# Fitting a minibinder to the nibrin BRCT domain

A largely helical surface that mixes nonpolar side chains with charged ones poses a chemical problem: a binder must shield the greasy parts from water without burying charges that have no partner. Here that surface belonged to the BRCT domain of nibrin from Pongo abelii, and the binder was a 92-residue miniprotein. All structures and changes in binding described here were predicted by computation, and none was measured.

Target sequence: GKTFIFLNAKQHKKLSSAVVFGGGEARLITEENEEEHNFFLAPGTCVVDTGITNSQTLIPDCQKKWIQSIMDMLQRQGLRPIPEAEIGLAVI

Starting binder: PSPREMAVRRHVVADLYVDIAEKYRNGETRDYYAPYFTDEFLRDAKRLRRRISDIVDRPGGSARLVRRLFAEFRRLVRRRIGPHAEIPYLNQ

Structure prediction before any mutation:
């Protein structure tokens, strides 16, 4: 099964049960860890797009910067985060 | 999986997708797909989700009816969102 990495706790809470029902694994990672580079890039792993808007002021700036660094890393590797709309399509 | 288990799974998936659609509609999720989650789509999806939920919650609820309603739900989603999933999103 595929591993879906969520960077946002609220998003993980809402989507994890459907991912598990589909036979996947849902992981929540919200803290920076130098060793986690390889985990985000591992075969069979998908990073879920947070869909963060400029109106989401409840997320600390340091966390927003960390999330952006992960997205930048994915882009440099030629990978794209998976939007929520596509997760739902894959389950249907 | 038994017909009952499939009915429960279909309910969970429909519920998940309505939650995703609500996040797009209320601005919590903003990406390429946001314009396609219209009020009309959300209204239709919620109606079908509610019909599925009502049947699944009943003792002896018809799994065949849930399957038929879910097919309609799936068609609604694929008709509105599915064609746009073929367009390169965040071209990798």
């Amino acid at each position: 099964g595929k591993t879906f990495i969520f960077l946002n706790a609220k998003q993980h809470k809402k989507l994890s049960s459907a991912v598990v029902f589909g036979g996947g694994e849902a992981r929540l990672i919200t803290e920076e860890n130098e060793e986690e580079h390889n985990f985000f890039l591992a075969p069979g792993t998908c990073v879920v797009d947070t869909g963060i808007t400029n109106s989401q002021t409840l997320i600390p700036d340091c966390q927003k910067k960390w999330i952006q660094s992960i997205m930048d890393m994915l882009q440099r590797q030629g990978l794209r985060p998976i939007p929520e709309a596509e997760i739902g399509l894959a389950v249907i | 999986p038994s017909p009952r288990e499939m009915a429960v799974r279909r309910h969970v998936v429909a519920d998940l997708y309505v939650d995703i659609a609500e996040k797009y509609r209320n601005g919590e999720t903003r990406d390429y797909y946001a314009p396609y989650f219209t009020d009309e789509f959300l209204r239709d999806a919620k109606r079908l989700r509610r019909r599925i939920s009502d049947i699944v919650d009943r003792p002896g609820g018809s799994a065949r009816l849930v399957r038929r309603l879910f097919a309609e739900f799936r068609r609604l989603v694929r008709r509105r969102i599915g064609p746009h999933a073929e367009i390169p999103y965040l071209n990798q």

Each round made one or two replacements in the template, meaning the best design up to that point, and was compared with it.

## 1. Position 16

Replacing L with V at position 16 gave a large predicted gain in binding, and the variant became the template. In the binder's first helix, V16 kept leucine's contacts with target L15 and A18, while binder V13 newly reached A18. The shorter side chain may have let the helix settle closer.

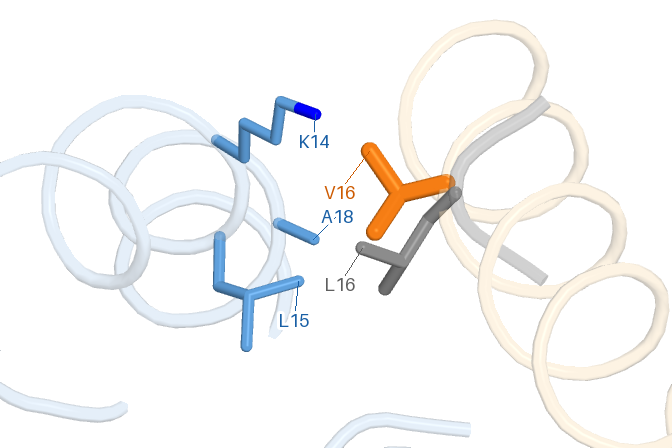
L to V at position 16, with the old side chain gray, the new one orange, and target K14, L15 and A18 blue. The close-ups each come from a single predicted structure, whose polar contacts are dashed; the text counts only contacts that most of the models share.

## 2. Positions 24 and 91

Y to N at position 24, with N to D at position 91, was predicted to impair binding greatly, so the template stayed. Binder Y24, in the first helix, had rested against target A85 and hydrogen-bonded to its backbone, whereas asparagine made no lasting contact. Binder K23 also lost its salt bridge to target E84. Loop position 91 had no steady partner in either form, which made the tyrosine's removal the likelier cause.

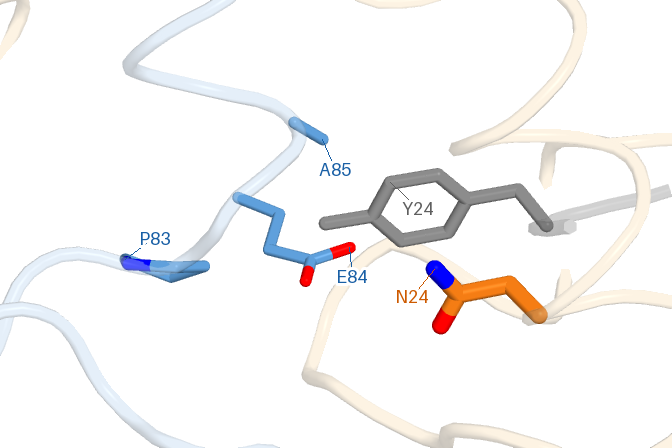
Y to N at position 24, beside target P83, E84 and A85.

## 3. Positions 23 and 29

K to R at position 23 and T to L at position 29 were together predicted to improve binding, and both were carried forward. In the first helix, arginine preserved the salt bridge to target E84, despite lying near the like charge of target K14. In the following loop, leucine packed against E84, which threonine had only grazed. Fuller coverage of that glutamate may have helped, but neither replacement was tested alone.

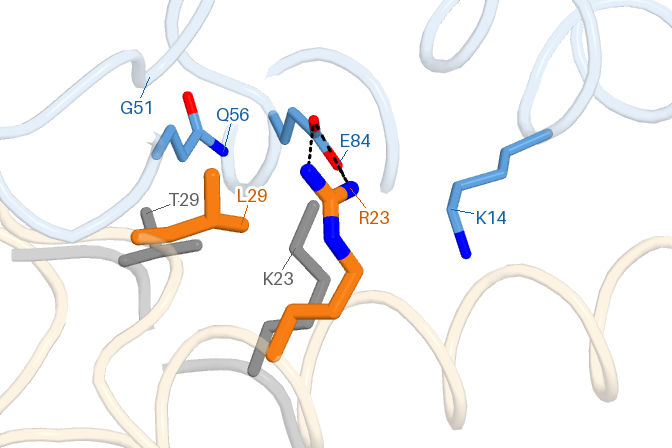
K to R at position 23 and T to L at position 29, with target K14, G51, Q56 and E84.

## 4. Positions 20 and 28

I to K at position 20 and E to Y at position 28 brought a large predicted loss and were dropped. The variant could not be placed reliably on the target. Binder I20 had lain against target L15 and E84, while loop residue E28 only brushed the surface. Burying a charge beside L15 was a plausible cost, though the bulky tyrosine could also have contributed.

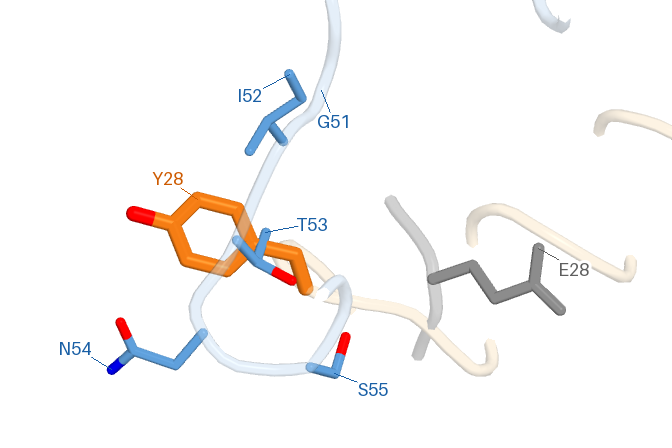
E to Y at position 28, overlaid on the template's pose near target G51 through S55.

## 5. Positions 23 and 33

With R to E at position 23 and Y to R at position 33, the binder was predicted to bind far more weakly, and the template stood. No dependable binding geometry emerged. Glutamate would presumably have repelled target E84, arginine's former partner. The second replacement removed a loop ring that had covered target P83, A85 and E86 and hydrogen-bonded to the last of these.

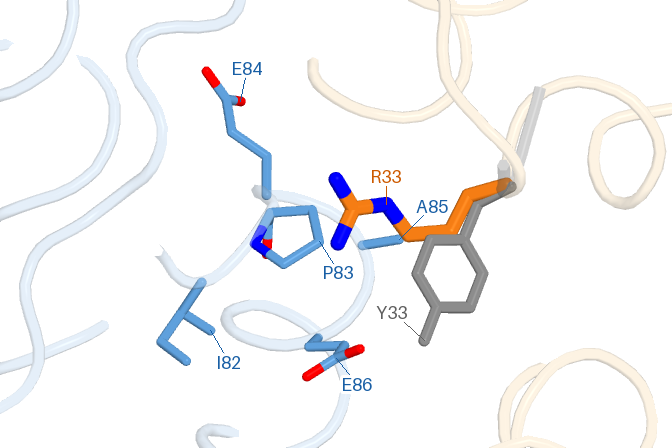
Y to R at position 33, overlaid on the template's pose near target I82 through E86.

## 6. Positions 33 and 89

Y to N at position 33 and Y to L at position 89 produced a large predicted loss, and neither was kept. The modelled placement was again uncertain. Besides the Y33 ring, the binder gave up a loop tyrosine that had touched target C46 and I82 and formed a backbone hydrogen bond with target K2. The smaller side chains probably could not cover the same surface.

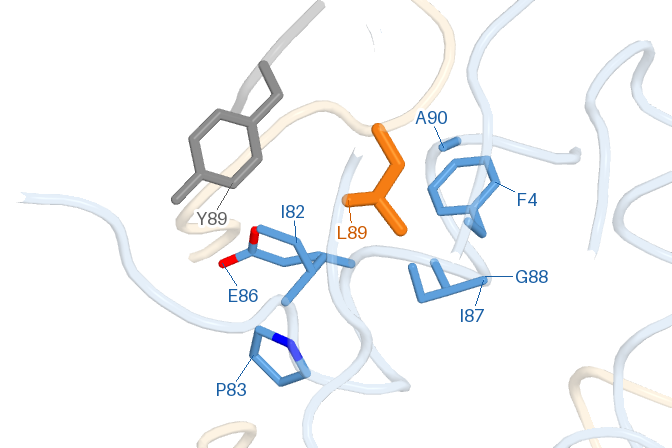
Y to L at position 89, overlaid on the template's pose near target F4, I82, P83 and E86.

## 7. Positions 9 and 12

R to V at position 9 and V to F at position 12 left predicted binding about the same, so the template was retained. Both first-helix positions still touched target F21. Phenylalanine additionally reached target S17 and A18, while binder V13 lost its contact with A18, suggesting that gains and losses balanced.

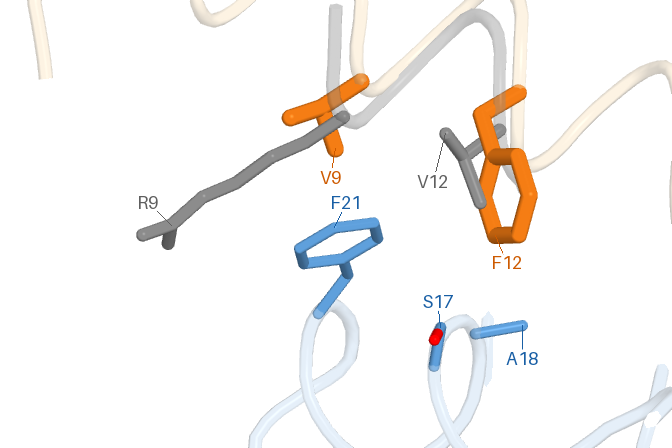
R to V at position 9 and V to F at position 12, with target S17, A18 and F21.

## 8. Position 9

On its own, R to V at position 9 was predicted to impair binding severely and was discarded. Valine still met target F21, but binder V12 no longer did. Arginine's long chain may have helped seat both positions against that ring. By comparison, F12 had evidently compensated for V9 in round 7, perhaps through its greater reach.

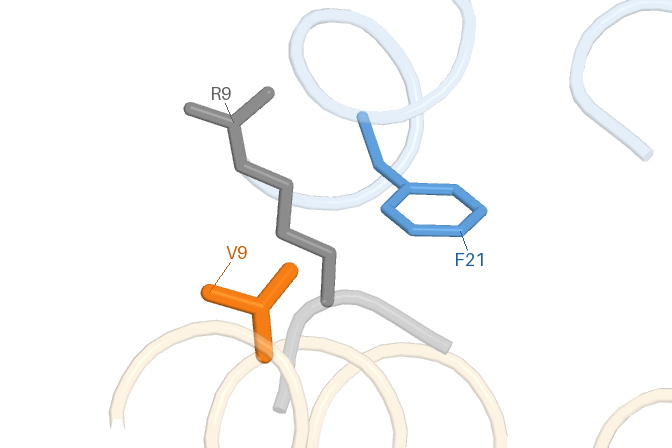
R to V at position 9, beside target F21.

## 9. Positions 9 and 86

R to I at position 9, paired with E to N at position 86, gave a large predicted loss and was set aside. Isoleucine touched target F21, but binder V12 again lost that contact, even as binder R10 and V13 gained it. In the third helix, binder E86 had made a backbone hydrogen bond with target R80, which asparagine merely skimmed. Either disturbance could have mattered.

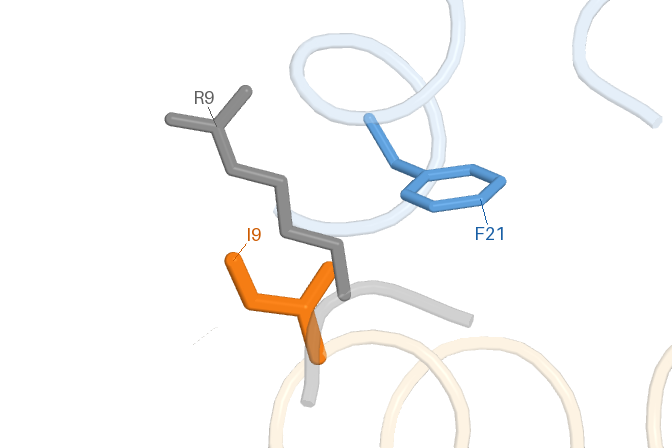
R to I at position 9, beside target F21.

## 10. Positions 29 and 77

The variant with L to A at position 29 and V to W at position 77 was predicted to bind more weakly and was not adopted. Alanine hardly reached target E84. In the third helix, tryptophan traded valine's contact with target I92 for packing against G88 and L89 and a hydrogen bond to the A85 backbone. Binder F70 also left I92, and binder V12 left target F21. The new contacts apparently did not repay those lost.

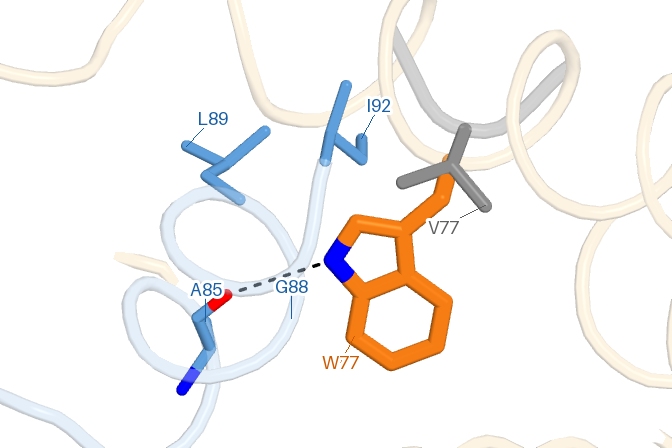
V to W at position 77, with target A85, G88, L89 and I92.

## 11. Positions 37 and 90

F to N at position 37 and L to F at position 90 were predicted to impair binding greatly, leaving the template unchanged. No trustworthy model of the complex resulted. Of these two loop residues, F37 had pressed against target A85, while L90 had scarcely met target K2. A small polar amide was probably a poor substitute for the ring.

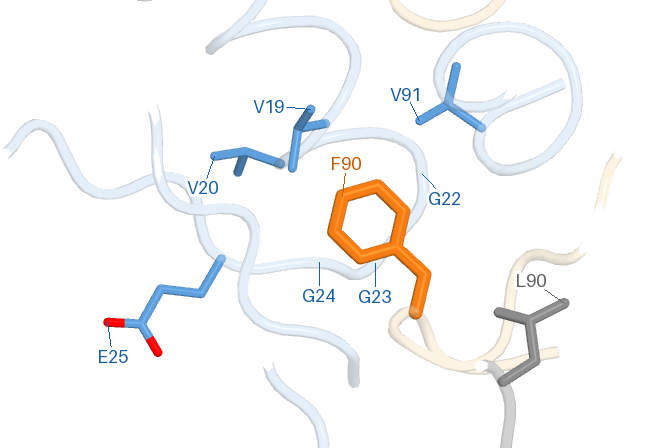
L to F at position 90, overlaid on the template's pose near target V19, V20, E25 and V91.

## 12. Positions 37 and 90

F to D at position 37, again with L to F at position 90, led to a large predicted loss and was rejected. The binder's placement remained unresolved. A carboxylate would be costly to bury against the methyl group of target A85, but because rounds 11 and 12 shared F90, neither loss could be assigned to position 37 alone.

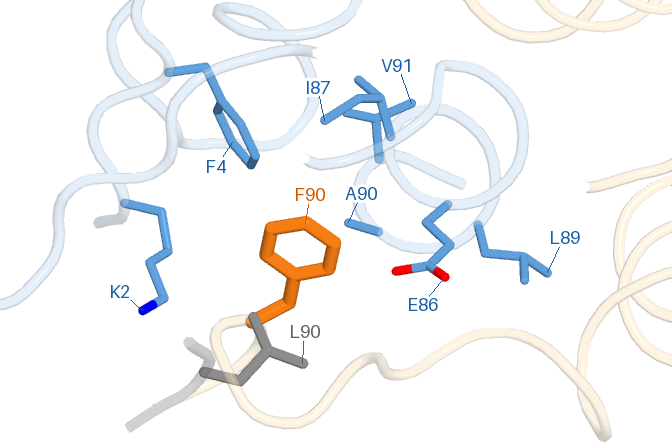
L to F at position 90, overlaid on the template's pose near target K2, F4, E86 and L89.

## 13. Position 87

I to F at position 87 made little difference to predicted binding, and the template stayed. Isoleucine in the third helix had no lasting target contact, whereas phenylalanine reached target E86. A ring against a charged side chain may have offered little net benefit.

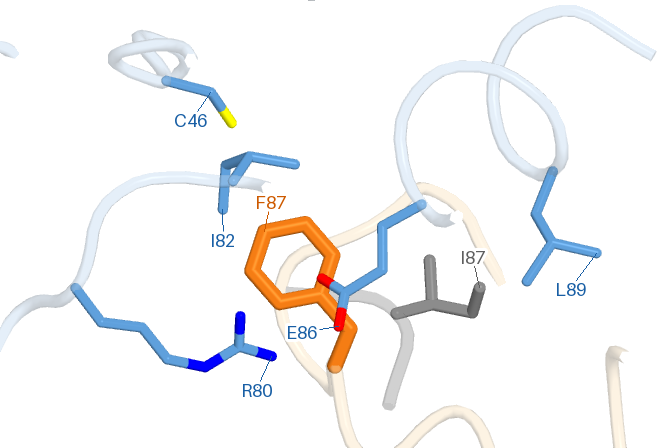
I to F at position 87, with target C46, R80, I82, E86 and L89.

## 14. Position 24

Y to N at position 24, this time alone, caused a large predicted loss and was not kept. Both the packing against target A85 and the hydrogen bond to its backbone disappeared, presumably because asparagine was too short. New contacts from binder Y17 to target I92 and binder D31 to target P83 did not compensate. This supported the reading of round 2.

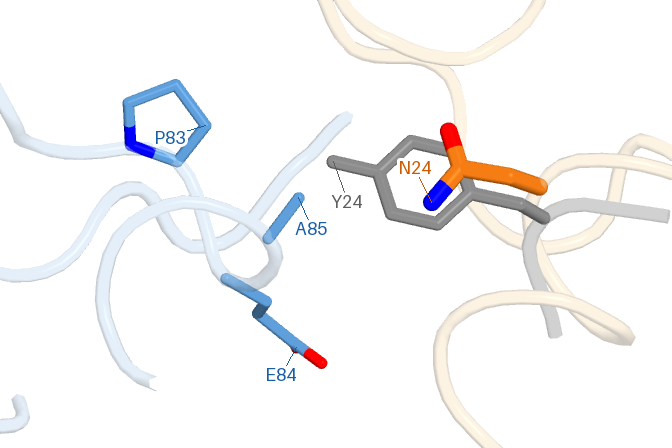
Y to N at position 24, with target P83, E84 and A85.

## 15. Positions 85 and 87

After A to L at position 85 and I to A at position 87, predicted binding was essentially unchanged, and the template was kept. In the third helix, binder A85 had grazed target L89, and leucine instead leaned on target E86. Position 87 stayed out of steady contact. As in round 13, extra nonpolar bulk near that glutamate seemed to add little.

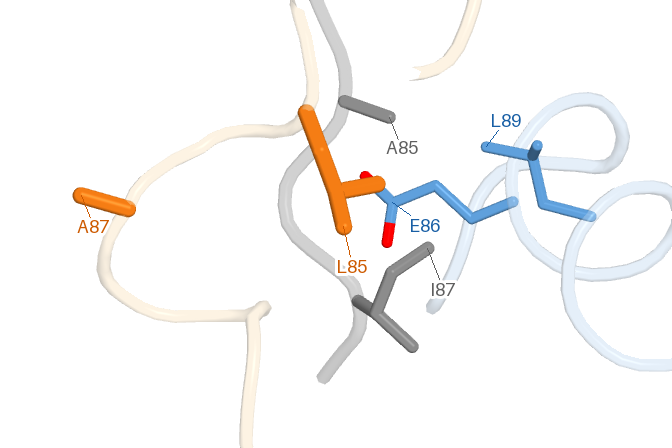
A to L at position 85 and I to A at position 87, with target E86 and L89.

## 16. Positions 17 and 90

With Y to M at position 17 and L to K at position 90, the binder was predicted to bind more tightly and became the template. Methionine in the first helix kept tyrosine's contact with target G88, while lysine lost leucine's faint touch on target K2. The contacts did not explain the gain. A flexible chain may have fitted better over glycine, or lysine may have suited an exposed loop.

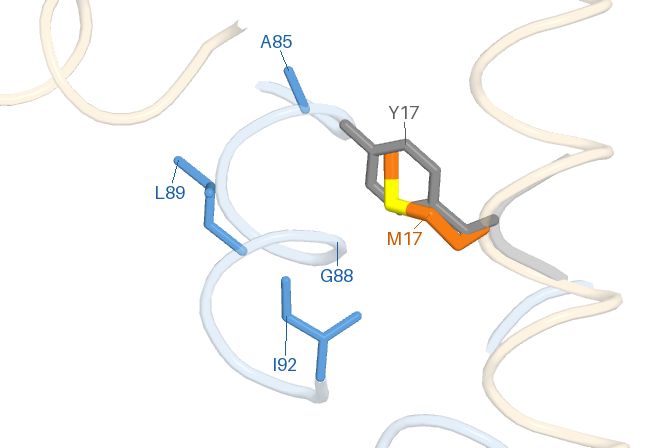
Y to M at position 17, with target A85, G88, L89 and I92.

## What the target asked of a binder

The best design came from round 16. It carried the replacements V16, M17, R23, L29 and K90, and was predicted to bind far more tightly than the start.

Final binder: PSPREMAVRRHVVADVMVDIAERYRNGELRDYYAPYFTDEFLRDAKRLRRRISDIVDRPGGSARLVRRLFAEFRRLVRRRIGPHAEIPYKNQ

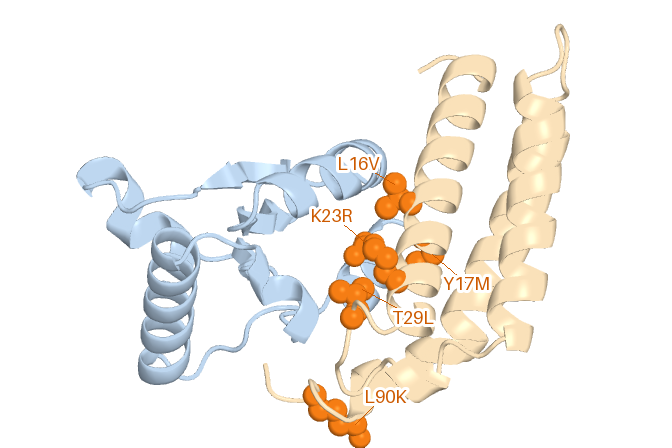
The whole final complex, with the target pale blue, the binder pale orange, and side chains that differ from the start as orange spheres.

The predictions favored a closely fitting first helix, with long R9 and small V12 against target F21, compact V13 and V16 at target A18, M17 over target G88, and nonpolar I20 beside target L15. From the third helix, binder F70, R74 and V77 gathered around target I92.

Along target P83 to E86, they favored a positive side chain at binder position 23 and leucine at 29 to meet E84, with the binder's aromatic Y24, Y33 and F37 around A85. The evidence was clearest for Y24, which supplied both packing and a hydrogen bond, since the other two rings were changed only in pairs of replacements.

The predictions disfavored asparagine at binder position 24 and a short branched residue at 9 without a larger neighbor at 12. Less directly, they argued against charge at 20, an acid at 23, tryptophan at 77, phenylalanine at 90, and removing the rings at 33, 37 or 89. Added bulk at binder positions 85 and 87 made new contacts but brought no clear predicted gain.